The target is an Arm DNA-binding domain-containing protein from Pedobacter.

Target sequence (residues named without a prefix): MKKHCKLSILFWLWKAKAAKDGKAPIYARLTIDNENVEMSTGRKVLPEFWDNNSKTVKEKGVEGKKTNSHLRDMTVDSERLYTVLQSRYDQIDPGLLKMLYKNPFDQKLKLQWKKKFYPR

Starting antibody Fv (H: heavy, L: light, each chain numbered sequentially): VH: EVQLVESGGGLVRPGRSLRLSCTVSGFIFDLSAMSWVRQAPGKGLEWISFISSELYGYTKEYAASVKGRFTISRDDSKNIAYLQMNSLKTEDTAVYYCTRGAFGFGRSTFNLYFFVWGQGTTVTVSS VL: DIQMTQSPSSLSASVGDRVTITCRTSQDVYEFLAWYQQKPGKAPKLLIFDADDLQTGVPSRFSGSGSGTVFTLTISSLQPEDFAAYYCQQSDDYPLTFGQGTRLEIK

Predicted structure:
């Protein structure tokens, strides 16, 4: 089996998409072999409560703790899924990981992955 | 493509048992969480049970209305999910759907949406 | 348990109309909300997940919006095949719960 590089997961705040209440969405960037994709975490935070050094929410209240727990869960889940995929497929890119994690019935992403690795 | 087929429904008397099966074909059954959702005649949808993938230890959750009476299980080698229904009551009368979610996550509920549904199997509990 | 309340409970509209259905939750569910369509005698079908992500194969006239405790499903130009019941479902916490449903009828 071909070995792949480690999965890298980076959280970042998309300030330009801030809502009316000033909260901006947190996105995850998944990277494998110098390719990346991004996906929503479903969480939003006021920019002043985002710690860009630690990539976490620095608010101490219940909502900040729930958001940080959610980001940790996404990391663990993505790493576990990646480990399983490495045992089954020779060709894995971050697009396949996002597809299986977010929406395994996204035919567009499935076709893109097939075209990239199994062209005809 | 992906298909879910429920079976095992029927007419039973209160206090009896039934076992529902959901046969799944297609992509990545063993990586998916499986759920059962029911709909009583003329009523809305009720989630009743969930089982995670093997990677998360086949973790199970139940709605309060069925907890202690129903047991969800799966056989990944056969691509089948099961619902064992014991001590059936008249309020258990419904169409039972099996559903398939995204990659099954143990205790986390995010991404627990029901992407694919079977056609349902009818359970009628009456004296 | 997280309670889900849909409004209206039923709605009549004409082909071509813009239709909006609202789902209110008893607590913050962030963006973890889905919308389903169910035609008479059929299983539900997922339309929208994560509040505003359109499922593959769903027509673009369907859209979702909202976060927190108020969410909307919009059909921009109603078609005859859109006659159905619509349900919201939260995915923030167990037990997973559905709204009571909205019945959409064509005038």
């Amino acid at each position: 089996m071909k070995k792949h590089c480690k999965l890298s997961i980076l959280f970042w705040l998309w300030k330009a998409k801030a809502a009316k209440d000033g909260k901006a969405p947190i996105y995850a960037r998944l990277t494998i072999d110098n390719e990346n994709v991004e996906m929503s975490t479903g969480r939003k935070v006021l920019p002043e409560f985002w710690d860009n050094n630690s990539k976490t929410v620095k608010e101490k209240g219940v909502e900040g703790k729930k958001t940080n727990s959610h980001l940790r869960d996404m990391t663990v889940d993505s790493e576990r899924l990646y480990t399983v995929l490495q045992s089954r497929y020779d060709q894995i890119d971050p697009g396949l990981l996002k597809m299986l994690y977010k929406n395994p019935f996204d035919q567009k992403l499935k076709l893109q992955w097939k075209k990239k690795f199994y062209p005809r | 493509e992906v298909q879910l087929v429920e079976s095992g429904g029927g007419l039973v008397r209160p206090g009896r048992s039934l076992r529902l099966s959901c046969t799944v074909s297609g992509f990545i059954f063993d990586l998916s969480a499986m759920s059962w959702v029911r709909q009583a005649p003329g009523k809305g949808l009720e989630w009743i049970s969930f089982i995670s993938s093997e990677l998360y230890g086949y973790t199970k959750e139940y709605a309060a209305s069925v907890k202690g009476r129903f047991t969800i299980s799966r056989d990944d080698s056969k691509n089948i999910a099961y619902l064992q229904m014991n001590s059936l009551k008249t309020e258990d009368t419904a169409v039972y759907y099996c559903t398939r979610g995204a990659f099954g996550f143990g205790r986390s509920t995010f991404n627990l949406y029901f992407f694919v549904w079977g056609q349902g199997t009818t359970v009628t509990v009456s004296s | 348990d997280i309670q889900m309340t849909q409004s209206p409970s039923s709605l009549s509209a004409s082909v071509g109309d813009r239709v909006t259905i609202t789902c209110r939750t008893s607590q913050d569910v962030y963006e973890f909300l889905a919308w389903y369509q169910q035609k008479p005698g059929k299983a539900p079908k997922l339309l929208i997940f994560d509040a505003d992500d359109l499922q593959t194969g769903v027509p673009s006239r369907f859209s979702g919006s909202g976060s927190g405790t108020v969410f909307t499903l919009t059909i921009s130009s109603l078609q005859p095949e859109d006659f159905a019941a619509y349900y919201c479902q939260q995915s923030d916490d167990y037990p997973l719960t559905f709204g009571q449903g909205t019945r959409l009828e064509i005038k």

Nothing here has been tested in an assay, and all structures and effects on binding are model predictions.

## Round 1: the CDR-H3 loop

H:Phe110Arg replaces a ring that packs against the target's His70, Met74 and Tyr101. The change seems, by prediction, to help binding, and the variant becomes the parent.

The arginine keeps only the His70 packing and sits near the like-charged Arg43, while neighbouring H:Asn111 gains contact with Tyr101. These contacts do not readily explain the gain.

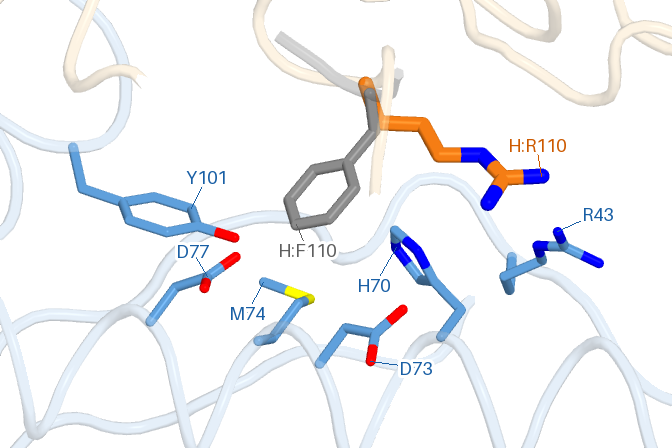
H:Phe110Arg near Arg43, His70, Met74 and Tyr101, with the old side chain gray, the new one orange and target residues blue. The close-ups each come from a single predicted structure, whose polar contacts are dashed; the discussion ignores those that don't recur across predictions.

## Round 2: CDR-H1, CDR-H3 and CDR-L1

In H:Leu31Met + H:Arg107Asn + L:Glu31Pro, the leucine starts against Val84 and Arg88, and the arginine has no stable contact. The glutamate touches Gly42 and forms a salt bridge with Lys44. The predicted outcome is a loss of affinity, so the parent stays.

The methionine additionally reaches Leu85, and the asparagine remains unengaged. The proline trades the salt bridge for packing on Arg43. CDR-L1 gains hydrogen bonds, but L:Phe32 leaves Gly42 and H:Asn111 loses its hold on Tyr101. Proline's rigid backbone may be reshaping its loop, although no mutation is isolated.

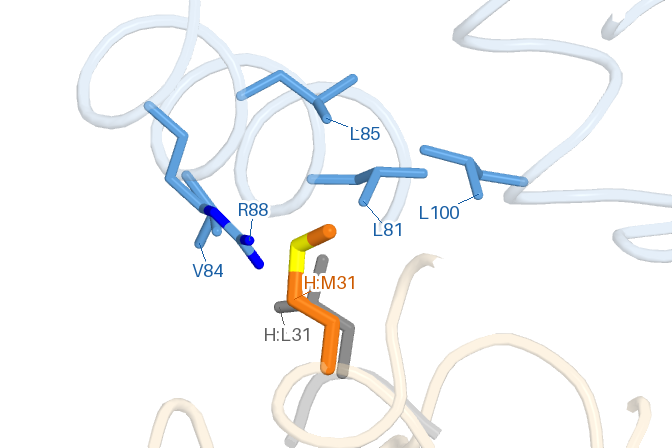
H:Leu31Met beside Val84, Leu85 and Arg88.

## Round 3: two arginines and a glutamate

H:Arg100Gly + H:Arg107Leu + L:Glu31Ser changes an arginine that grazes Phe105, another with no lasting contact, and the glutamate paired with Lys44. Given these mutations, the binder is predicted to bind the target better, and all three are carried forward.

The glycine still only grazes Phe105, and the leucine finds no steady partner. The serine keeps Gly42 but gives up the salt bridge, which is therefore dispensable in this combination. H:Phe27 shifts from Leu100 to Phe105. Removing underused arginines might ease repulsion from this lysine-rich target, but the contacts leave the cause open.

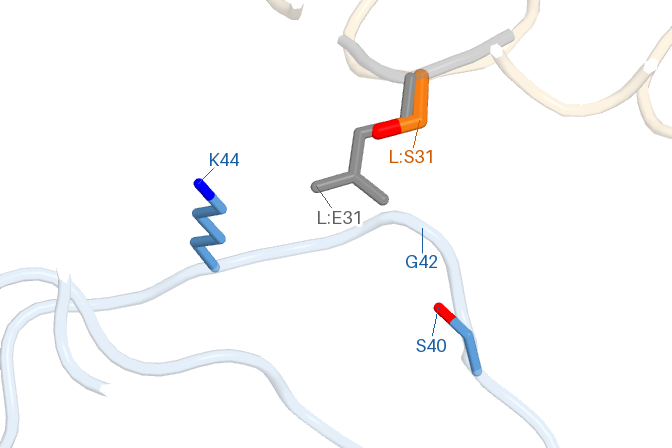
L:Glu31Ser beside Ser40, Gly42 and Lys44.

## Round 4: both ends of the interface

H:Val116Trp + L:Tyr30Arg + L:Phe49Leu alters a CDR-H3 valine on Phe105, a CDR-L1 tyrosine and a framework phenylalanine on Asn103. The tyrosine lies against Arg43, Glu63 and Lys66 and hydrogen-bonds to Glu63. Adding these mutations is expected to make binding far weaker, and they are dropped.

The variant has no reliable predicted pose, so its contacts cannot be read. Tryptophan could crowd Phe105, and arginine could be repelled by Arg43 and Lys66, but both ideas are conjecture.

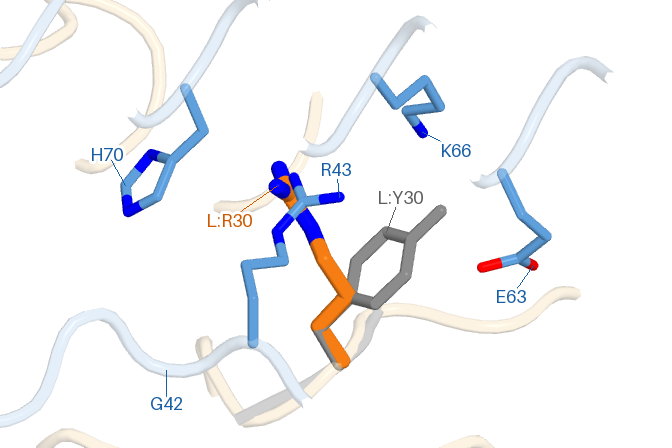
L:Tyr30Arg laid onto the parent's pose, near Arg43, Glu63 and Lys66.

## Round 5: CDR-H2, CDR-H3 and CDR-L3

H:Ser52Arg + H:Gly101Ser + L:Leu96Ala changes three residues that have no steady contact with the target. For this binder, the set is predicted to help binding greatly, and it gives the new parent.

Of the new residues, only H:Ser101 even brushes the target, at Phe105. The differences appear nearby: H:Phe103 now packs against Leu100 and Pro104, and H:Gly104 makes a backbone-to-backbone hydrogen bond with Tyr101. The mutations probably act indirectly, letting CDR-H3 seat more closely, though none can be credited alone.

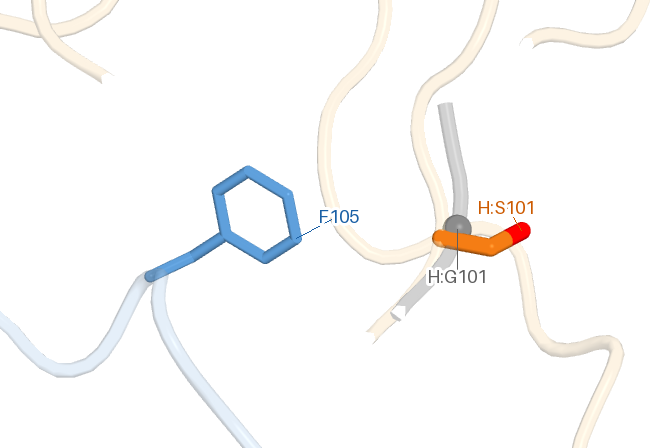
H:Gly101Ser beside Phe105.

## Round 6: CDR-H3 against the helix

H:Ser108His replaces a serine that rests on Asp73 and hydrogen-bonds to Asp77 through its backbone. The change seems to do nothing to predicted binding, and the parent stays.

Histidine keeps the Asp73 contact without the Asp77 bond. The site apparently has room for a larger polar side chain, and that bond does not look essential.

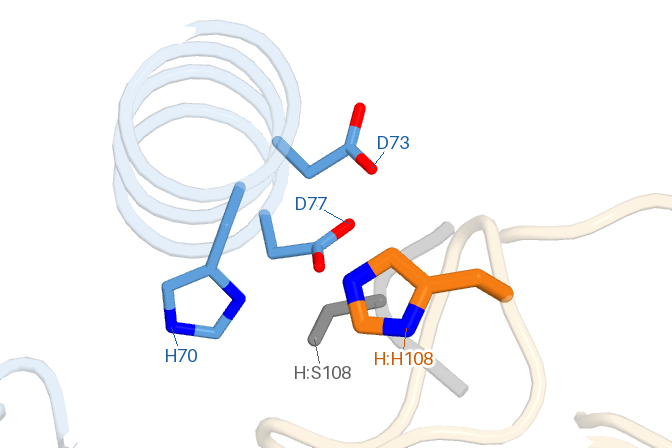
H:Ser108His near His70, Asp73 and Asp77.

## Round 7: a CDR-H2 leucine

H:Leu55Glu puts an acid where leucine packs against Arg80 and Val84. The prediction is a loss of affinity, and the mutation is dropped.

The glutamate still touches Val84 and its backbone hydrogen-bonds to Arg80, but no salt bridge forms. H:Phe103 slides off Leu100 and Pro104 toward Arg80. Leucine's shape probably suits the nonpolar surface of Val84 and the Arg80 stem, and may help hold CDR-H3 in place.

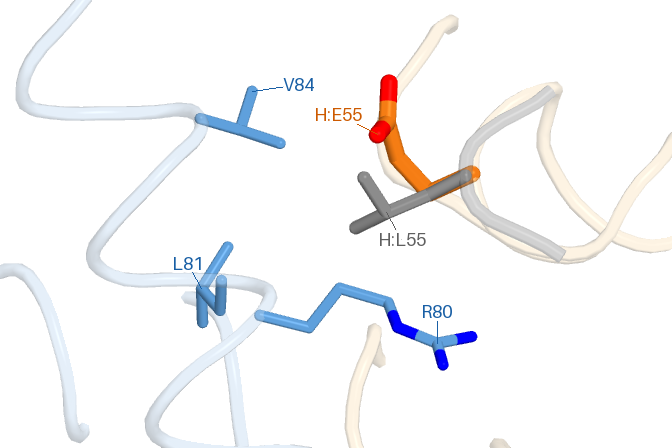
H:Leu55Glu beside Arg80, Leu81 and Val84.

## Round 8: CDR-H1 and CDR-H3

H:Asp30Leu + H:Phe103Val + H:Val116Thr changes an aspartate salt-bridged to Arg88, the central phenylalanine and the valine on Phe105. H:Phe103 packs against Leu81, Leu100 and Pro104 and shares a backbone hydrogen bond with Leu100. With these mutations, the binder will likely bind far worse according to the model, so the parent stays.

The threonine keeps Phe105, but the leucine makes no stable contact and H:Leu31 leaves Val84. The new valine only skims Leu100, Tyr101 and Pro104. Losing the salt bridge and underfilling the hydrophobic site could both contribute.

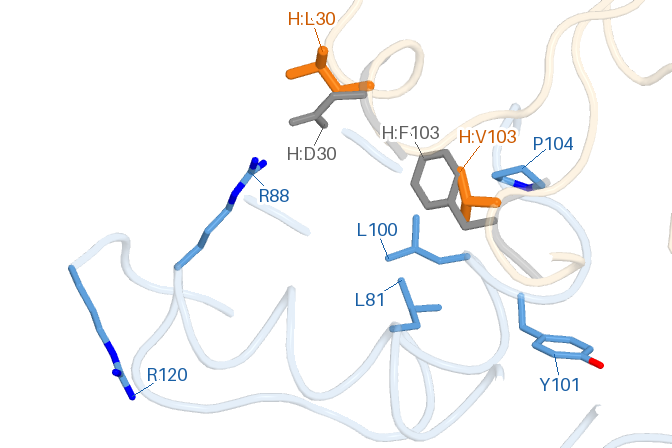
H:Phe103Val and H:Asp30Leu with Leu81, Arg88, Leu100 and Pro104.

## Round 9: two tyrosines and a leucine

In H:Tyr56Phe + H:Leu112His + L:Tyr30Gln, H:Tyr56 starts on Arg80 with a hydrogen bond to Asp77, and H:Leu112 has no steady contact. L:Tyr30 rests on Arg43 and hydrogen-bonds to Glu63. Adding the set should leave predicted binding about the same, and it is not kept.

The phenylalanine packs against Asp77 and Arg80, while the histidine stays unengaged. The glutamine keeps Arg43 and bonds to the Lys44 backbone, and L:Asp92 gains a salt bridge with Lys66. Neither tyrosine hydroxyl looks indispensable, though the new contacts may mask their loss.

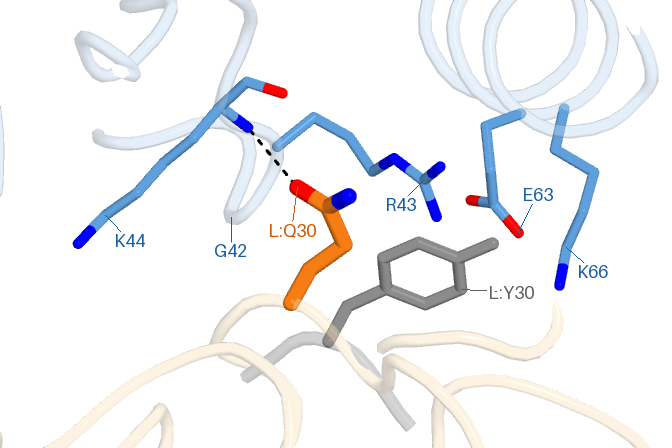
L:Tyr30Gln among Arg43, Lys44, Glu63 and Lys66.

## Round 10: hydrophobic swaps

H:Phe27Ile + H:Leu107Ile + H:Phe115Leu replaces two rings on Phe105, of which H:Phe115 also touches Asn103. In the current parent, H:Leu107 packs against Asp73 and Val76, with a backbone hydrogen bond to Asp77. For this binder, the combination is predicted to hinder binding, and it is dropped.

Both isoleucines keep their predecessors' contacts, and H:Leu115 trades Asn103 for Pro104. H:Phe103 again leaves Leu100 and Pro104. Aliphatic side chains may support this region less well than rings, even when most contacts survive.

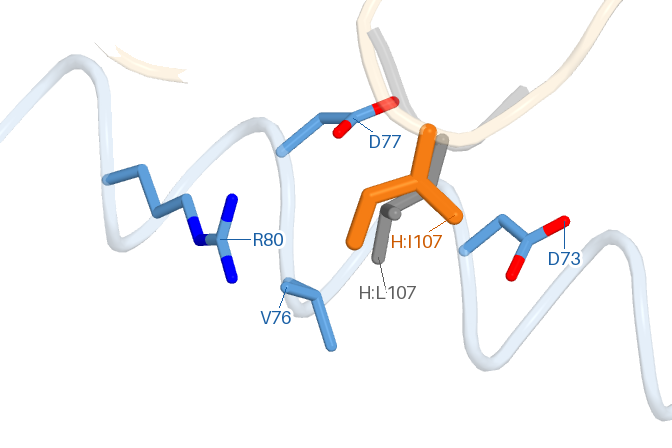
H:Leu107Ile beside Asp73, Val76 and Asp77.

## Round 11: CDR-H3 and CDR-L2

H:Phe103Leu + H:Ser108Gln + L:Thr56Asp changes the ring among Leu81, Leu100 and Pro104, the serine by Asp73 and Asp77, and a threonine hydrogen-bonded to Asp106. In the model, the change seems to hurt binding badly, and the parent stays.

The leucine retains Leu81 and the backbone bond but no longer packs on Leu100 or Pro104. The glutamine bonds to Asp73 and loses Asp77. The aspartate bonds to the Gln107 backbone but places negative charge beside Asp106. Thinner packing and charge repulsion are both plausible causes.

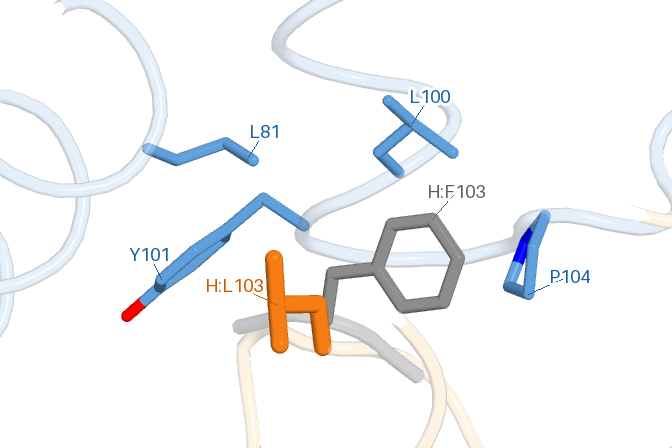
H:Phe103Leu among Leu81, Leu100, Tyr101 and Pro104.

## Round 12: around Leu81 and Val84

H:Leu31Trp + H:Leu55Trp + H:Phe103Met replaces the leucines that share Val84 and touch Arg88 and Arg80 respectively, along with the ring spanning Leu81, Leu100 and Pro104. The predicted outcome is a large loss of affinity, and nothing is carried forward.

Neither tryptophan gains a partner, and H:Trp55 loses Arg80. The methionine holds only Leu81, without the backbone bond to Leu100. The bulky rings may obstruct close approach, and a flexible methionine probably fills the central site less well than phenylalanine.

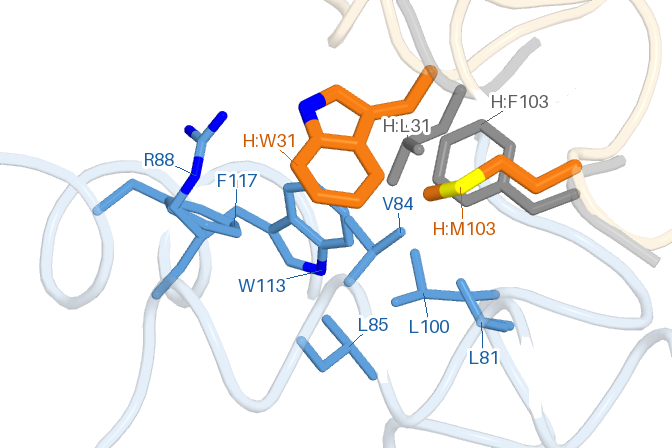
H:Leu31Trp and H:Phe103Met with Leu81, Val84, Arg88 and Leu100.

## Round 13: CDR-H2 and CDR-H3

H:Leu55Ile + H:Gly106Ile + H:Phe115Arg alters the leucine on Arg80 and Val84, a glycine grazing Asp77, and the ring on Asn103 and Phe105. Given these mutations, the binder is expected to bind worse, so the parent stays.

H:Ile55 keeps its partners, and H:Ile106 only brushes Asp77 and Arg80. The arginine keeps the ring's contacts and adds a bond to the Lys102 backbone. However, H:Leu31 leaves Val84, and H:Phe103 loses Leu100 and Pro104. Branched side chains may shift the loops enough to outweigh the new polar contacts.

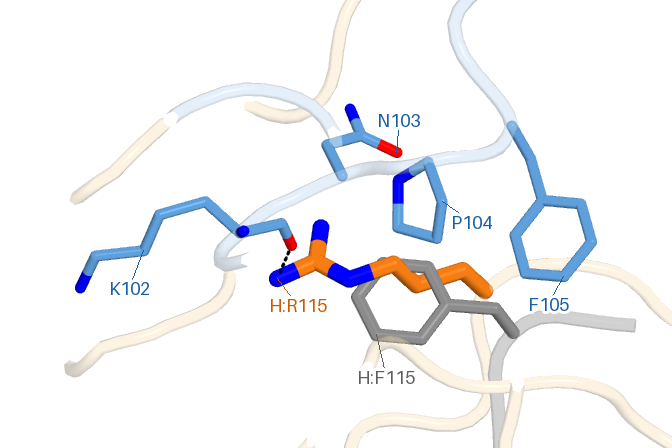
H:Phe115Arg beside Lys102, Asn103 and Phe105.

## Round 14: smaller side chains

H:Leu55Ala + H:Leu107Ala + L:Tyr30Asp shortens the leucine on Arg80 and Val84, the leucine on Asp73 and Val76, and the tyrosine by Arg43 and Glu63. Adding them should make predicted binding weaker, and they are dropped.

H:Ala55 retains Arg80 but not Val84, and H:Ala107 keeps only its backbone bond to Asp77. The aspartate forms a salt bridge with Arg43, and L:Asp92 forms one with Lys66. These apparently cannot offset the lost packing, which extends to H:Leu31 on Val84 and H:Phe103 on Leu100 and Pro104.

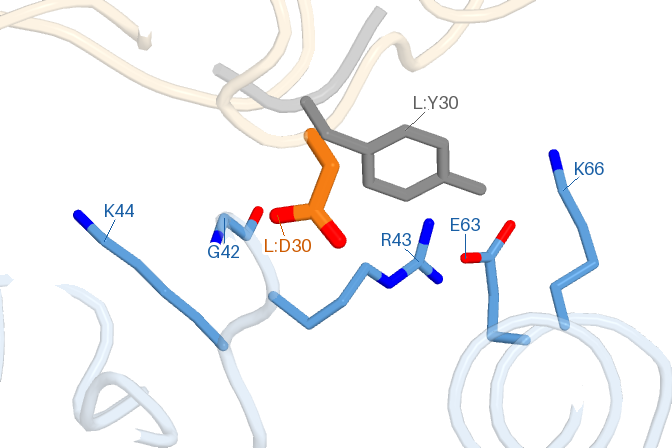
L:Tyr30Asp near Arg43, Lys44, Glu63 and Lys66.

## Round 15: a proline in CDR-H3

H:Ser108Pro revisits the serine that touches Asp73 and bonds through its backbone to Asp77. For this binder, the mutation is predicted to hinder binding, and the parent stays.

Proline scarcely reaches Asp73 and cannot donate a backbone hydrogen bond. Histidine lost the Asp77 bond without penalty, so loop distortion is the likelier cause. Consistent with that, H:Phe103 leaves Leu100 and Pro104, and H:Gly104 loses its bond to Tyr101.

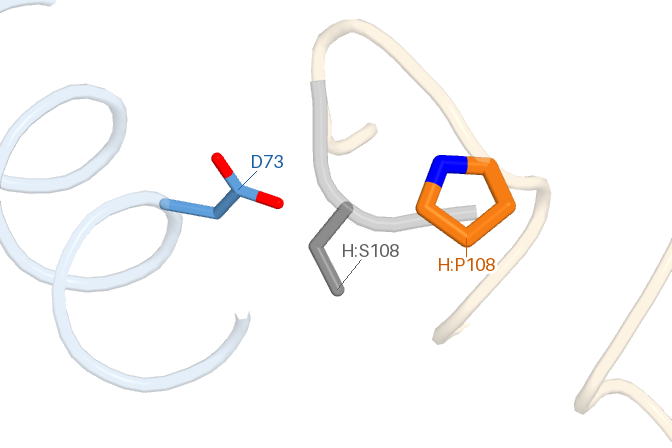
H:Ser108Pro beside Asp73, with the parent laid onto the variant's pose.

## Round 16: a CDR-L1 serine

L:Ser31Asp replaces a serine hydrogen-bonded to the Gly42 backbone. The change seems to do nothing to predicted affinity, and it is not kept.

The aspartate packs on Gly42 and bonds to it backbone to backbone, without restoring a salt bridge to Lys44. Either small polar residue appears adequate here.

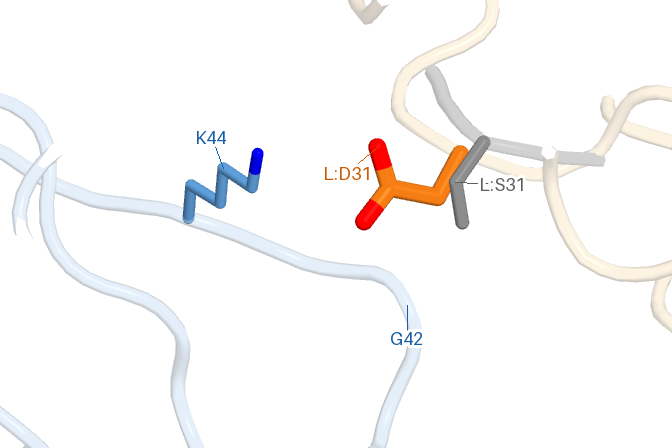
L:Ser31Asp beside Gly42 and Lys44.

## What the target wants

The best design is the parent from round 5, carrying H:Ser52Arg + H:Arg100Gly + H:Gly101Ser + H:Arg107Leu + H:Phe110Arg + L:Glu31Ser + L:Leu96Ala. It has a confidently modelled interface and is predicted to bind far better than the start.

Final sequence: VH: EVQLVESGGGLVRPGRSLRLSCTVSGFIFDLSAMSWVRQAPGKGLEWISFIRSELYGYTKEYAASVKGRFTISRDDSKNIAYLQMNSLKTEDTAVYYCTGSAFGFGLSTRNLYFFVWGQGTTVTVSS VL: DIQMTQSPSSLSASVGDRVTITCRTSQDVYSFLAWYQQKPGKAPKLLIFDADDLQTGVPSRFSGSGSGTVFTLTISSLQPEDFAAYYCQQSDDYPATFGQGTRLEIK

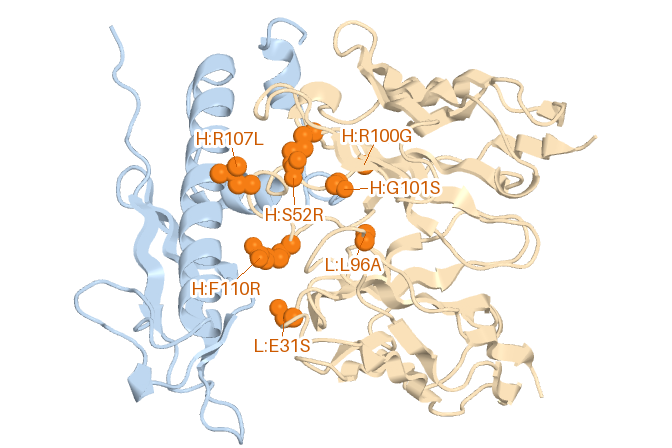
The final complex, with the target pale blue, the binder pale orange and side chains that differ from the start shown as orange spheres.

Above all, the predictions favor H:Phe103 seated among Leu81, Leu100 and Pro104, with backbone bonds from CDR-H3 to Leu100 and Tyr101. Every variant replacing that ring fares far worse, though always alongside other mutations. Its packing on Leu100 and Pro104 also disappears in several designs with weaker predicted binding that leave it unmutated.

Around this core, the predictions favor leucines at H:31 and H:55 against Val84, and at H:107 against Val76. They support keeping H:Phe27, H:Phe115 and H:Val116 around Phe105, and H:Asp30 opposite Arg88. Of these, only H:55 is changed alone. Arginine is preferred to phenylalanine at H:110, for reasons the contacts do not show.

The polar edge looks more tolerant: serine or histidine serves at H:108, and serine or aspartate at L:31. The predictions argue against proline at H:108 and glutamate at H:55 and, less directly, against tryptophans around Val84 or an acid beside Asp106. They do not favor gaining peripheral salt bridges or hydrogen bonds at the expense of CDR-H3 packing.